How can a small helical protein grip a surface where oily side chains lie among charged ones? The target, a putative eukaryotic ubiquitin-like protein, offers a helix and neighbouring strands and loops that mix the two. A binder must cover nonpolar groups without leaving charges stranded away from water.

Target sequence: MDKSNQKKYKRKSRTRSRNEEKFGPAKKLEQKGPEKLQGVSSYNPVMIEVIVNDRMGKKERIKCLPTDTIGIFKKLIQAKTGTRSEKIKLQKWHQVFKDHITLEDYEIHDGMSLEMYYN

Starting binder, 64 residues: ESEKEVIKRKFQEFIRMVQSGEATPEDIRTLMNLIKIILEEYEVSEEDARKLQILYNILEKLAQ

Folding the sequences together gives this model.
Amino acid sequence: MDKSNQKKYKRKSRTRSRNEEKFGPAKKLEQKGPEKLQGVSSYNPVMIEVIVNDRMGKKERIKCLPTDTIGIFKKLIQAKTGTRSEKIKLQKWHQVFKDHITLEDYEIHDGMSLEMYYN
Amino acid sequence: ESEKEVIKRKFQEFIRMVQSGEATPEDIRTLMNLIKIILEEYEVSEEDARKLQILYNILEKLAQ
Repeated sequence: MDKSNQKKYKRKSRTRSRNEEKFGPAKKLEQKGPEKLQGVSSYNPVMIEVIVNDRMGKKERIKCLPTDTIGIFKKLIQAKTGTRSEKIKLQKWHQVFKDHITLEDYEIHDGMSLEMYYN
Repeated sequence: ESEKEVIKRKFQEFIRMVQSGEATPEDIRTLMNLIKIILEEYEVSEEDARKLQILYNILEKLAQ
């Protein structure tokens, strides 16, 4: 059941043409729970918390799912902070996160901290 | 799947968190703000808007 997530290793490299690159680390997200727990839970989505830091040093903890896209994640930030999602830029190090890619594809995990800037 | 439908699904996730007793006051305020986003940024029927407003008022009381 958990194969859909941990198998992400093999999915989404379909946009990697020739050898561009590699932003983002390897995708290793199979650990969303103690090894295959049988998560036959009717509520089944496992929410995580991702931290966003702005330039003023303010931190917000945002509850989300690993399968959320960055675009949806920005709407969740808007819901918590009031900052318009269209004005949010998210990155870590030199990796600017694109709206249609999921948190798990960027290997963003529970407790991870991202940098938030305003456009 | 449209961004509106995804936001509505997130809304349901937060509702379940409130119903299970796991929601913090911050979670309740976030849910209230999701309602505002749906009402302000998306086209919803009058019936749905009324239901969302009622839910918003309930959540506001819970957040006190």

All structures and binding effects here are model predictions and should not be taken as experimental results. Each mutant is made from the best design so far and compared with it.

Gain, loss or no change from the binder mutations Val6→Tyr, Arg16→Leu and Glu41→Arg?

Prediction: Loss. Val6, in the first helix, originally packs against target Ile72, while Arg16 has no stable contact. Glu41, in the second helix, forms salt bridges with target Lys75 and Arg84 and a hydrogen bond with Gln78. The mutant cannot be placed reliably; charge repulsion at 41 is one plausible cause.

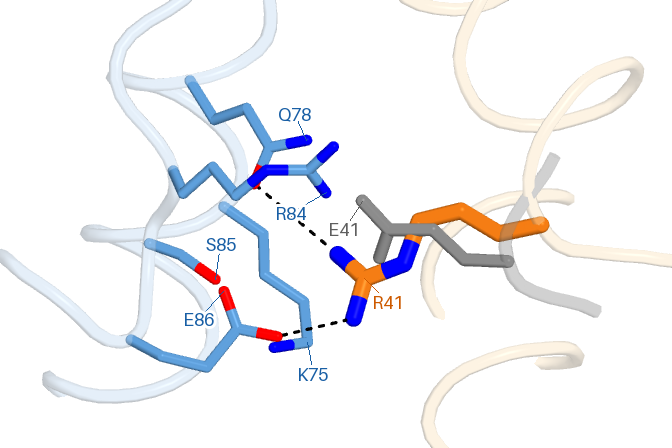
Glu41→Arg near target Lys75, Gln78 and Arg84, with the old side chain gray, the new one orange and target residues blue. Throughout, dashed lines are the polar contacts of just the one model drawn; the text goes by what most predictions agree on, which may be fewer bonds.

Is Asn33→Tyr with Tyr42→Trp favourable or unfavourable for binding?

Prediction: Unfavourable. Asn33, in the second helix, hydrogen-bonds to the backbone of target Ala79, and loop residue Tyr42 grazes target Lys75. No dependable binding geometry emerges, perhaps because one of the larger side chains fits poorly.

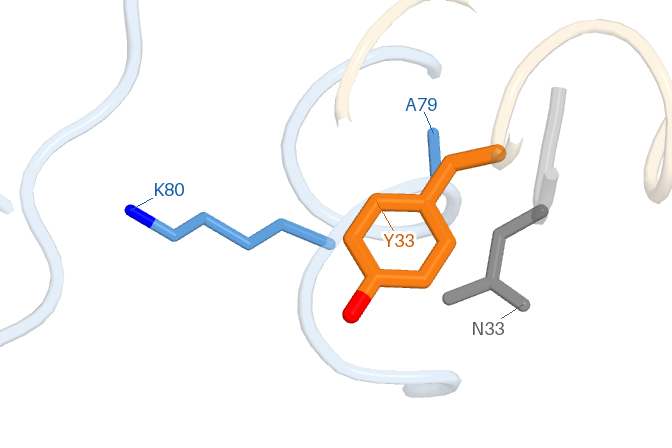
Asn33→Tyr near target Ala79 and Lys80.

Would Phe14→Tyr be a gain or a loss for binding to the target?

Prediction: A large gain, and the mutation is kept. In the first helix, Phe14 brushes target Lys63 and Leu76; Tyr14 brushes only Lys63, and the binder shifts. The added hydroxyl may suit this polar neighbourhood, but the contacts alone do not explain the gain.

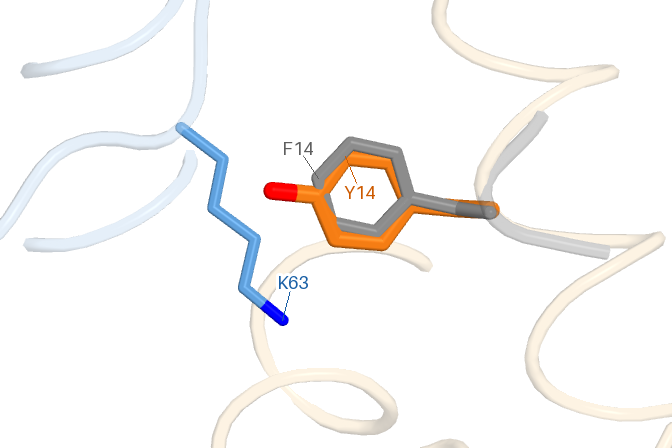
Phe14→Tyr near target Lys63, with the old binder overlaid on the new pose.

Is Tyr42→Phe affinity-enhancing, affinity-reducing or affinity-neutral?

Prediction: Strongly affinity-reducing. Without the hydroxyl, the ring loses its light contact with target Lys75 and the binder sits differently. So faint a contact hardly accounts for so large an effect.

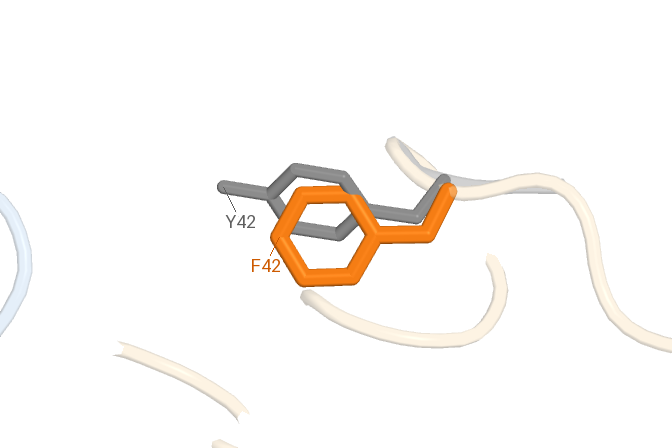
Tyr42→Phe with the old binder overlaid on the new pose and no target residue close enough to draw.

Gain, loss or no change from Met17→His, Thr30→Ile and Glu43→Leu?

Prediction: A large loss. Beforehand, Met17 skims target Lys63, Thr30 rests on target Ala79, and the binder's Glu43 has no lasting partner. The mutant's placement is uncertain. Isoleucine may crowd the helix contact, though any of the three could be responsible.

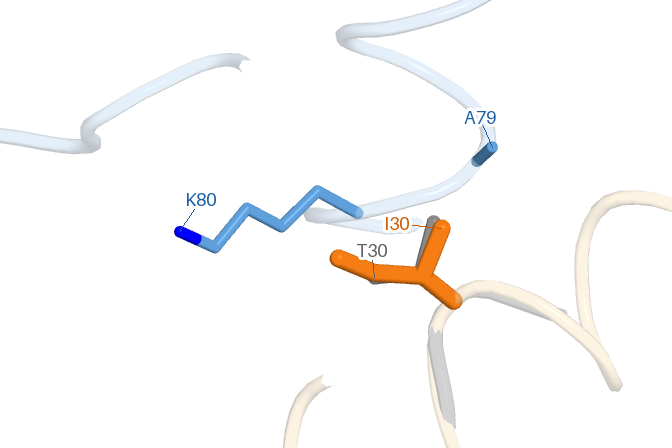
Thr30→Ile near target Ala79 and Lys80, overlaid on the earlier pose.

Is Arg29→Gln with Thr30→Ser favourable or unfavourable?

Prediction: Strongly unfavourable, with no reliable bound arrangement. Both original residues face target Ala79 from the second helix, Arg29 only marginally. Serine retains threonine's hydroxyl but lacks its methyl group, which may matter for packing.

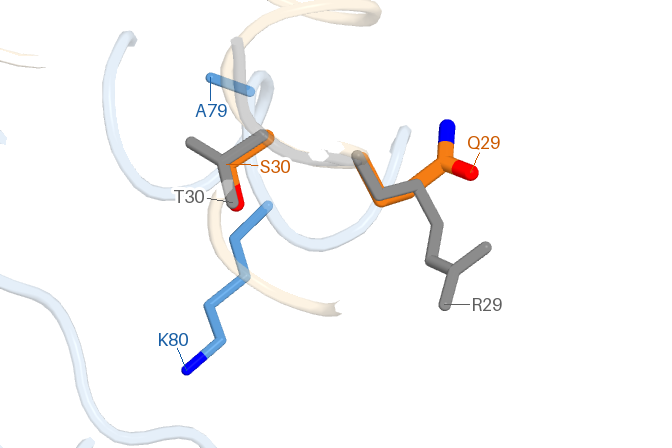
Thr30→Ser and Arg29→Gln near target Ala79 and Lys80, overlaid on the earlier pose.

Would Thr30→Val with Leu34→Val be a gain or a loss?

Prediction: A large loss, and the docking is unresolved. Both original side chains lie against target Ala79. Valine preserves threonine's shape without its hydroxyl, and shortens the reach of position 34. Position 30 may need both shape and polarity, but it is never mutated alone.

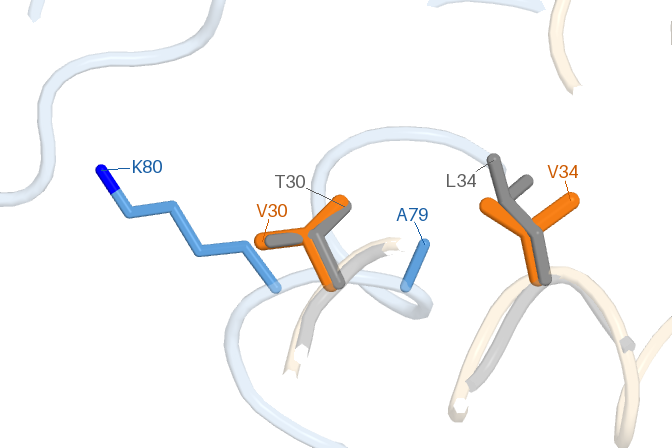
Thr30→Val and Leu34→Val near target Ala79 and Lys80, overlaid on the earlier pose.

How would you categorise Glu26→Lys with Glu41→Met: affinity-enhancing, affinity-reducing or affinity-neutral?

Prediction: Strongly affinity-reducing. These glutamates anchor opposite ends of the second helix, Glu26 pairing with target Lys80 and Glu41 with target Lys75 and Arg84. Reversing one charge and removing the other probably explains why no convincing complex forms.

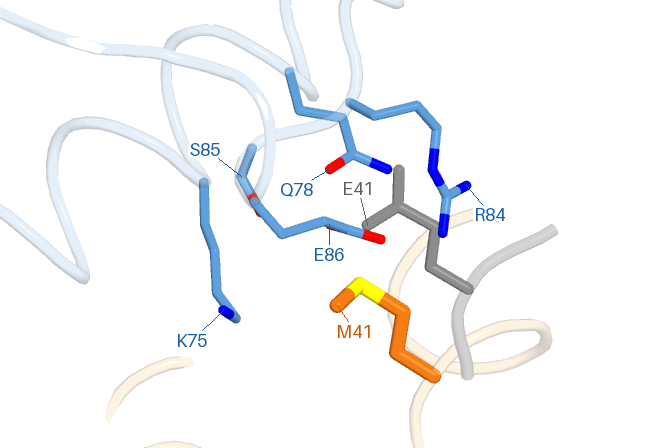
Glu41→Met near target Lys75, Gln78 and Arg84.

Gain, loss or no change from Ile7→Leu?

Prediction: A large loss. Ile7, in the first helix, packs against target Ile72 and Lys75, whereas leucine only grazes Lys75 in a shifted complex. The two are isomers, so the position of the branch seems to matter.

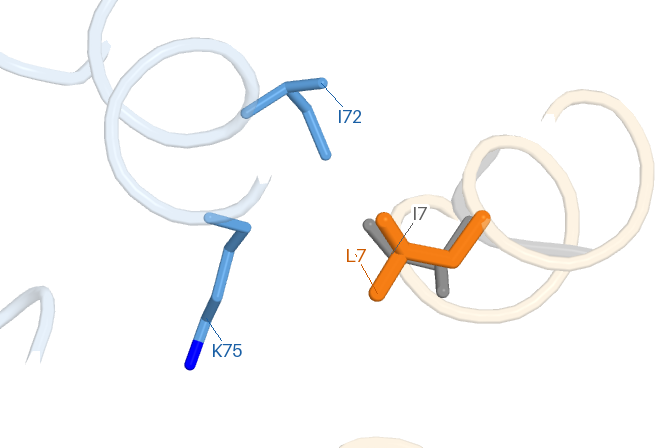
Ile7→Leu near target Ile72 and Lys75.

Is Glu13→Leu with Glu43→Arg favourable or unfavourable?

Prediction: Favourable, and both mutations are carried forward. Glu13, in the first helix, lies against target Met47; after a shift, leucine covers both Met47 and Pro45. A nonpolar side chain plausibly suits this oily patch better than a carboxylate. Position 43 has no stable contact either way, but its contribution cannot be separated.

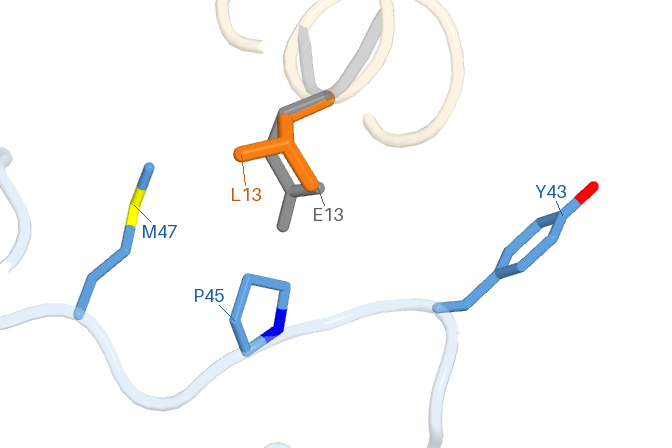
Glu13→Leu near target Tyr43, Pro45 and Met47, with the old binder overlaid on the new pose.

Would Leu13→Gly, Glu41→Leu and Glu60→Ala together be a gain or a loss?

Prediction: A large loss, with no trustworthy placement. Glycine removes the side chain covering target Pro45 and Met47 and tends to weaken helices. Leucine cannot reproduce Glu41's polar bonds to target Lys75 and Gln78. The binder's Glu60, in the third helix, has no regular partner to lose.

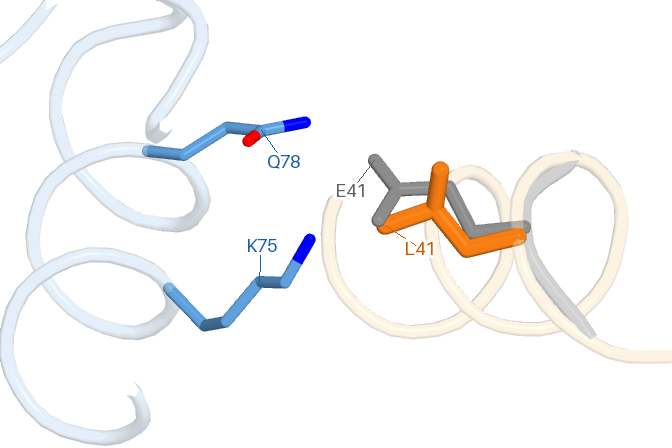
Glu41→Leu near target Lys75 and Gln78, overlaid on the earlier pose.

Is Glu41→Gln with Leu62→Asn affinity-enhancing, affinity-reducing or affinity-neutral?

Prediction: Strongly affinity-reducing, and the binding geometry is uncertain. Glutamine could still hydrogen-bond to target Gln78 but cannot form the salt bridge with Lys75. Leu62 makes no stable target contact, though replacing it might disturb the binder's own fold.

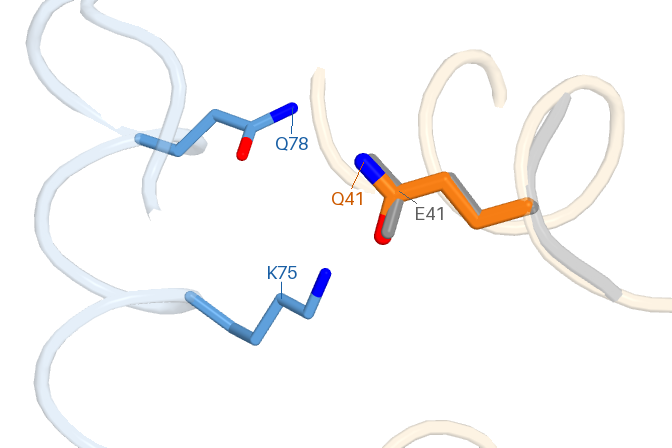
Glu41→Gln near target Lys75 and Gln78, overlaid on the earlier pose.

Gain, loss or no change from Val6→Ile, Leu13→Met and Ser20→Ala?

Prediction: Essentially no change, so the best design so far stands. In a shifted complex, position 6 still meets target Ile72, position 13 keeps Met47 but loses Pro45, and position 20 newly contacts target Tyr43. These nonpolar exchanges may be tolerated individually or may cancel.

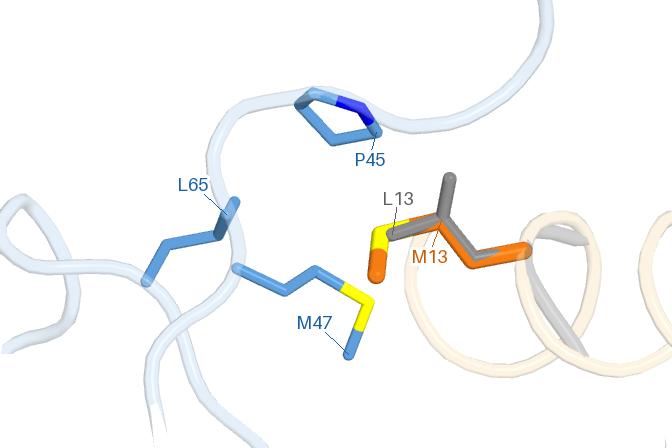
Leu13→Met near target Pro45, Met47 and Leu65, with the old binder overlaid on the new pose.

Is Gln19→Glu favourable or unfavourable?

Prediction: Strongly unfavourable. Gln19, in the first helix, has no lasting target contact. Glutamate meets target Leu29 and Lys32, outside the main site, as the binder shifts and Met17 gains target Met47. These added contacts do not explain the loss.

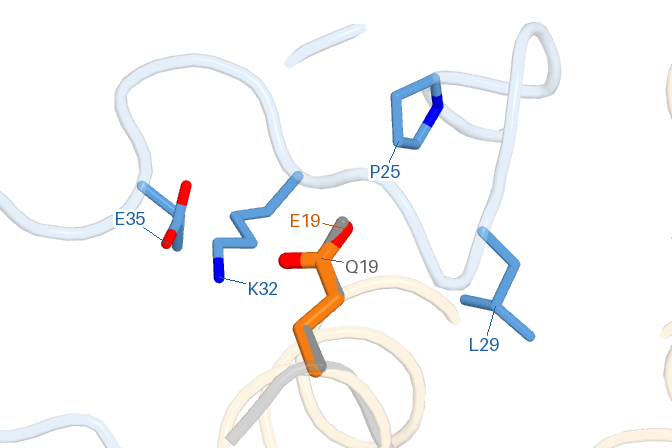
Gln19→Glu near target Leu29 and Lys32, with the old binder overlaid on the new pose.

Would Tyr42→Phe be a gain or a loss now that Leu13 and Arg43 are present?

Prediction: A loss. The ring trades its slight contact with target Lys75 for one with target Phe23, while binder Glu3 reaches Lys75 in the shifted complex. Two backgrounds now favour the hydroxyl, although its role remains unclear.

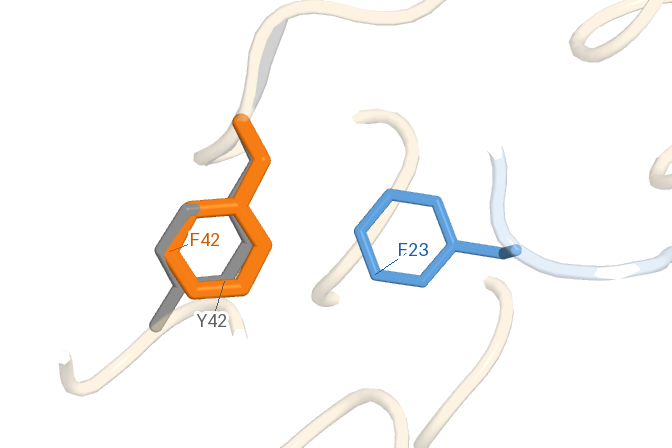
Tyr42→Phe near target Phe23, with the old binder overlaid on the new pose.

Taken together, are Val6→Ile, Ile15→Ala and Tyr42→Phe affinity-enhancing, affinity-reducing or affinity-neutral?

Prediction: Strongly affinity-reducing. The binder shifts, with position 6 still against target Ile72 and position 15 still lacking a partner. Phe42 loses target Lys75 and, given its results alone, is a likely contributor.

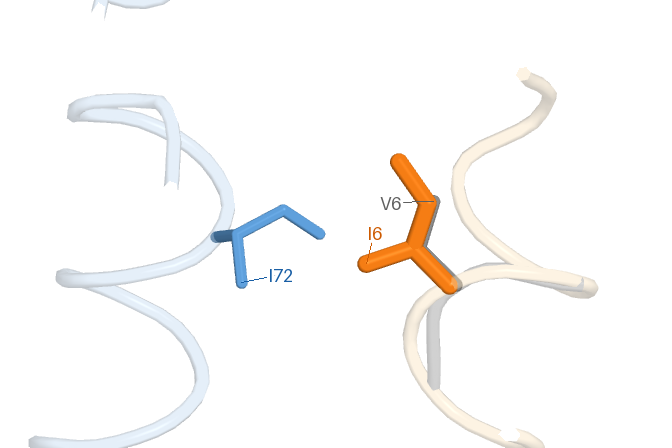
Val6→Ile near target Ile72, with the old binder overlaid on the new pose.

Gain, loss or no change from Glu41→Asp and Asn57→Glu?

Prediction: Loss. The shorter aspartate keeps the salt bridge to target Lys75 and adds one to Arg84, but loses the hydrogen bond to Gln78 as the binder moves. Position 57, in the third helix, has no stable contact in either form. Reach may matter alongside charge, though the mutations are not separated.

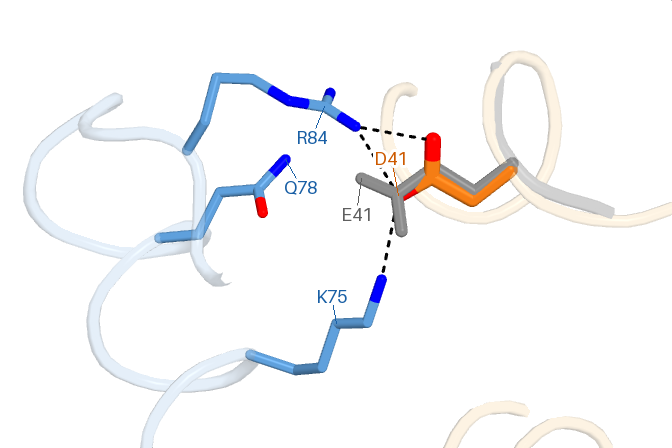
Glu41→Asp near target Lys75, Gln78 and Arg84, with the old binder overlaid on the new pose.

Is the combination of Lys10→Thr, Ile15→Ala and Gln19→Glu favourable or unfavourable?

Prediction: Strongly favourable, and all three are kept. In the first helix, threonine replaces lysine's salt bridge to target Asp68 with a hydrogen bond and still packs against Leu76. Positions 15 and 19 have no stable contacts before or after.

As the binder shifts, Val6 gains target Asp68, Arg9 hydrogen-bonds to target Thr67, and Leu13 reaches target Cys64. In exchange, Ile7, Leu34 and Glu41 lose target Lys75, Ala79 and Gln78, respectively. The shorter threonine may let the helix settle closer, but it is never tried alone. Since Gln19→Glu by itself is a predicted loss, context evidently matters.

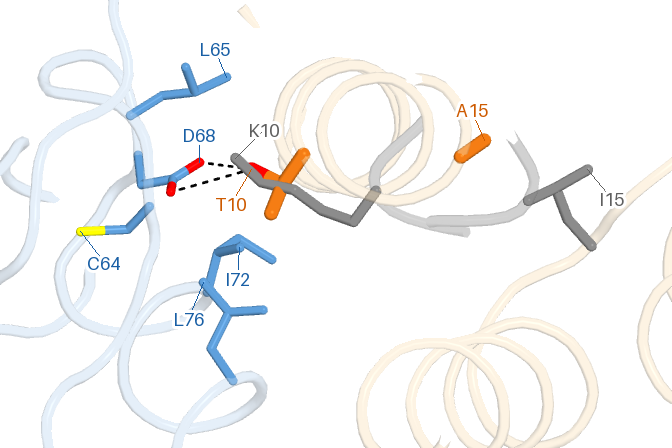
Lys10→Thr and Ile15→Ala with target Cys64, Leu65, Asp68, Ile72 and Leu76.

This mutant is the best overall, with a confidently modelled interface and far better predicted binding than the start. It carries Lys10→Thr, Glu13→Leu, Phe14→Tyr, Ile15→Ala, Gln19→Glu and Glu43→Arg.

Final sequence: ESEKEVIKRTFQLYARMVESGEATPEDIRTLMNLIKIILEEYRVSEEDARKLQILYNILEKLAQ

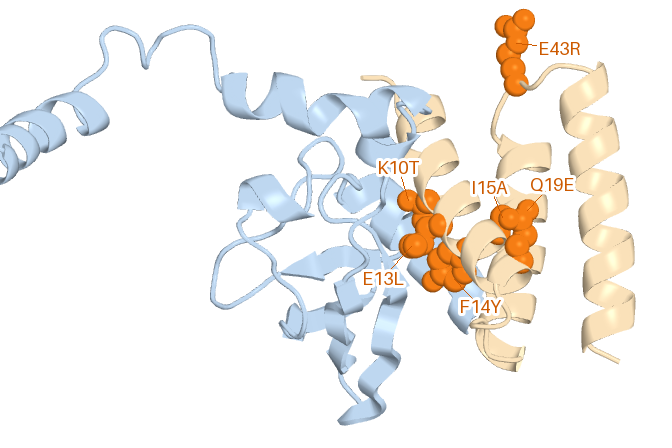
The final complex, with the target pale blue, the binder pale orange and side chains that differ from the start as orange spheres.

What does this target want? Along the binder's first helix, the predictions favour branched nonpolar residues at 6 and 7 against target Ile72, and a substantial nonpolar residue at 13 against target Met47, Cys64 and Leu65. They favour tyrosine at 14, which in the final model hydrogen-bonds to the backbone of target Lys63, and probably a compact hydrogen-bonding residue at 10 beside target Asp68.

Along the second helix, they favour retaining Thr30, Asn33, Leu34 and Ile37 against the target helix around Leu76 and Ala79. Acidic residues at 26, 27 and 41 pair with target Lys80, Lys63 and Lys75, respectively, and Tyr42 also rests on Lys75.

The predictions most clearly argue against leucine at 7 and phenylalanine at 42. More tentatively, since those mutations come in groups, they argue against replacing Thr30 or removing, reversing or shortening the acid at 41.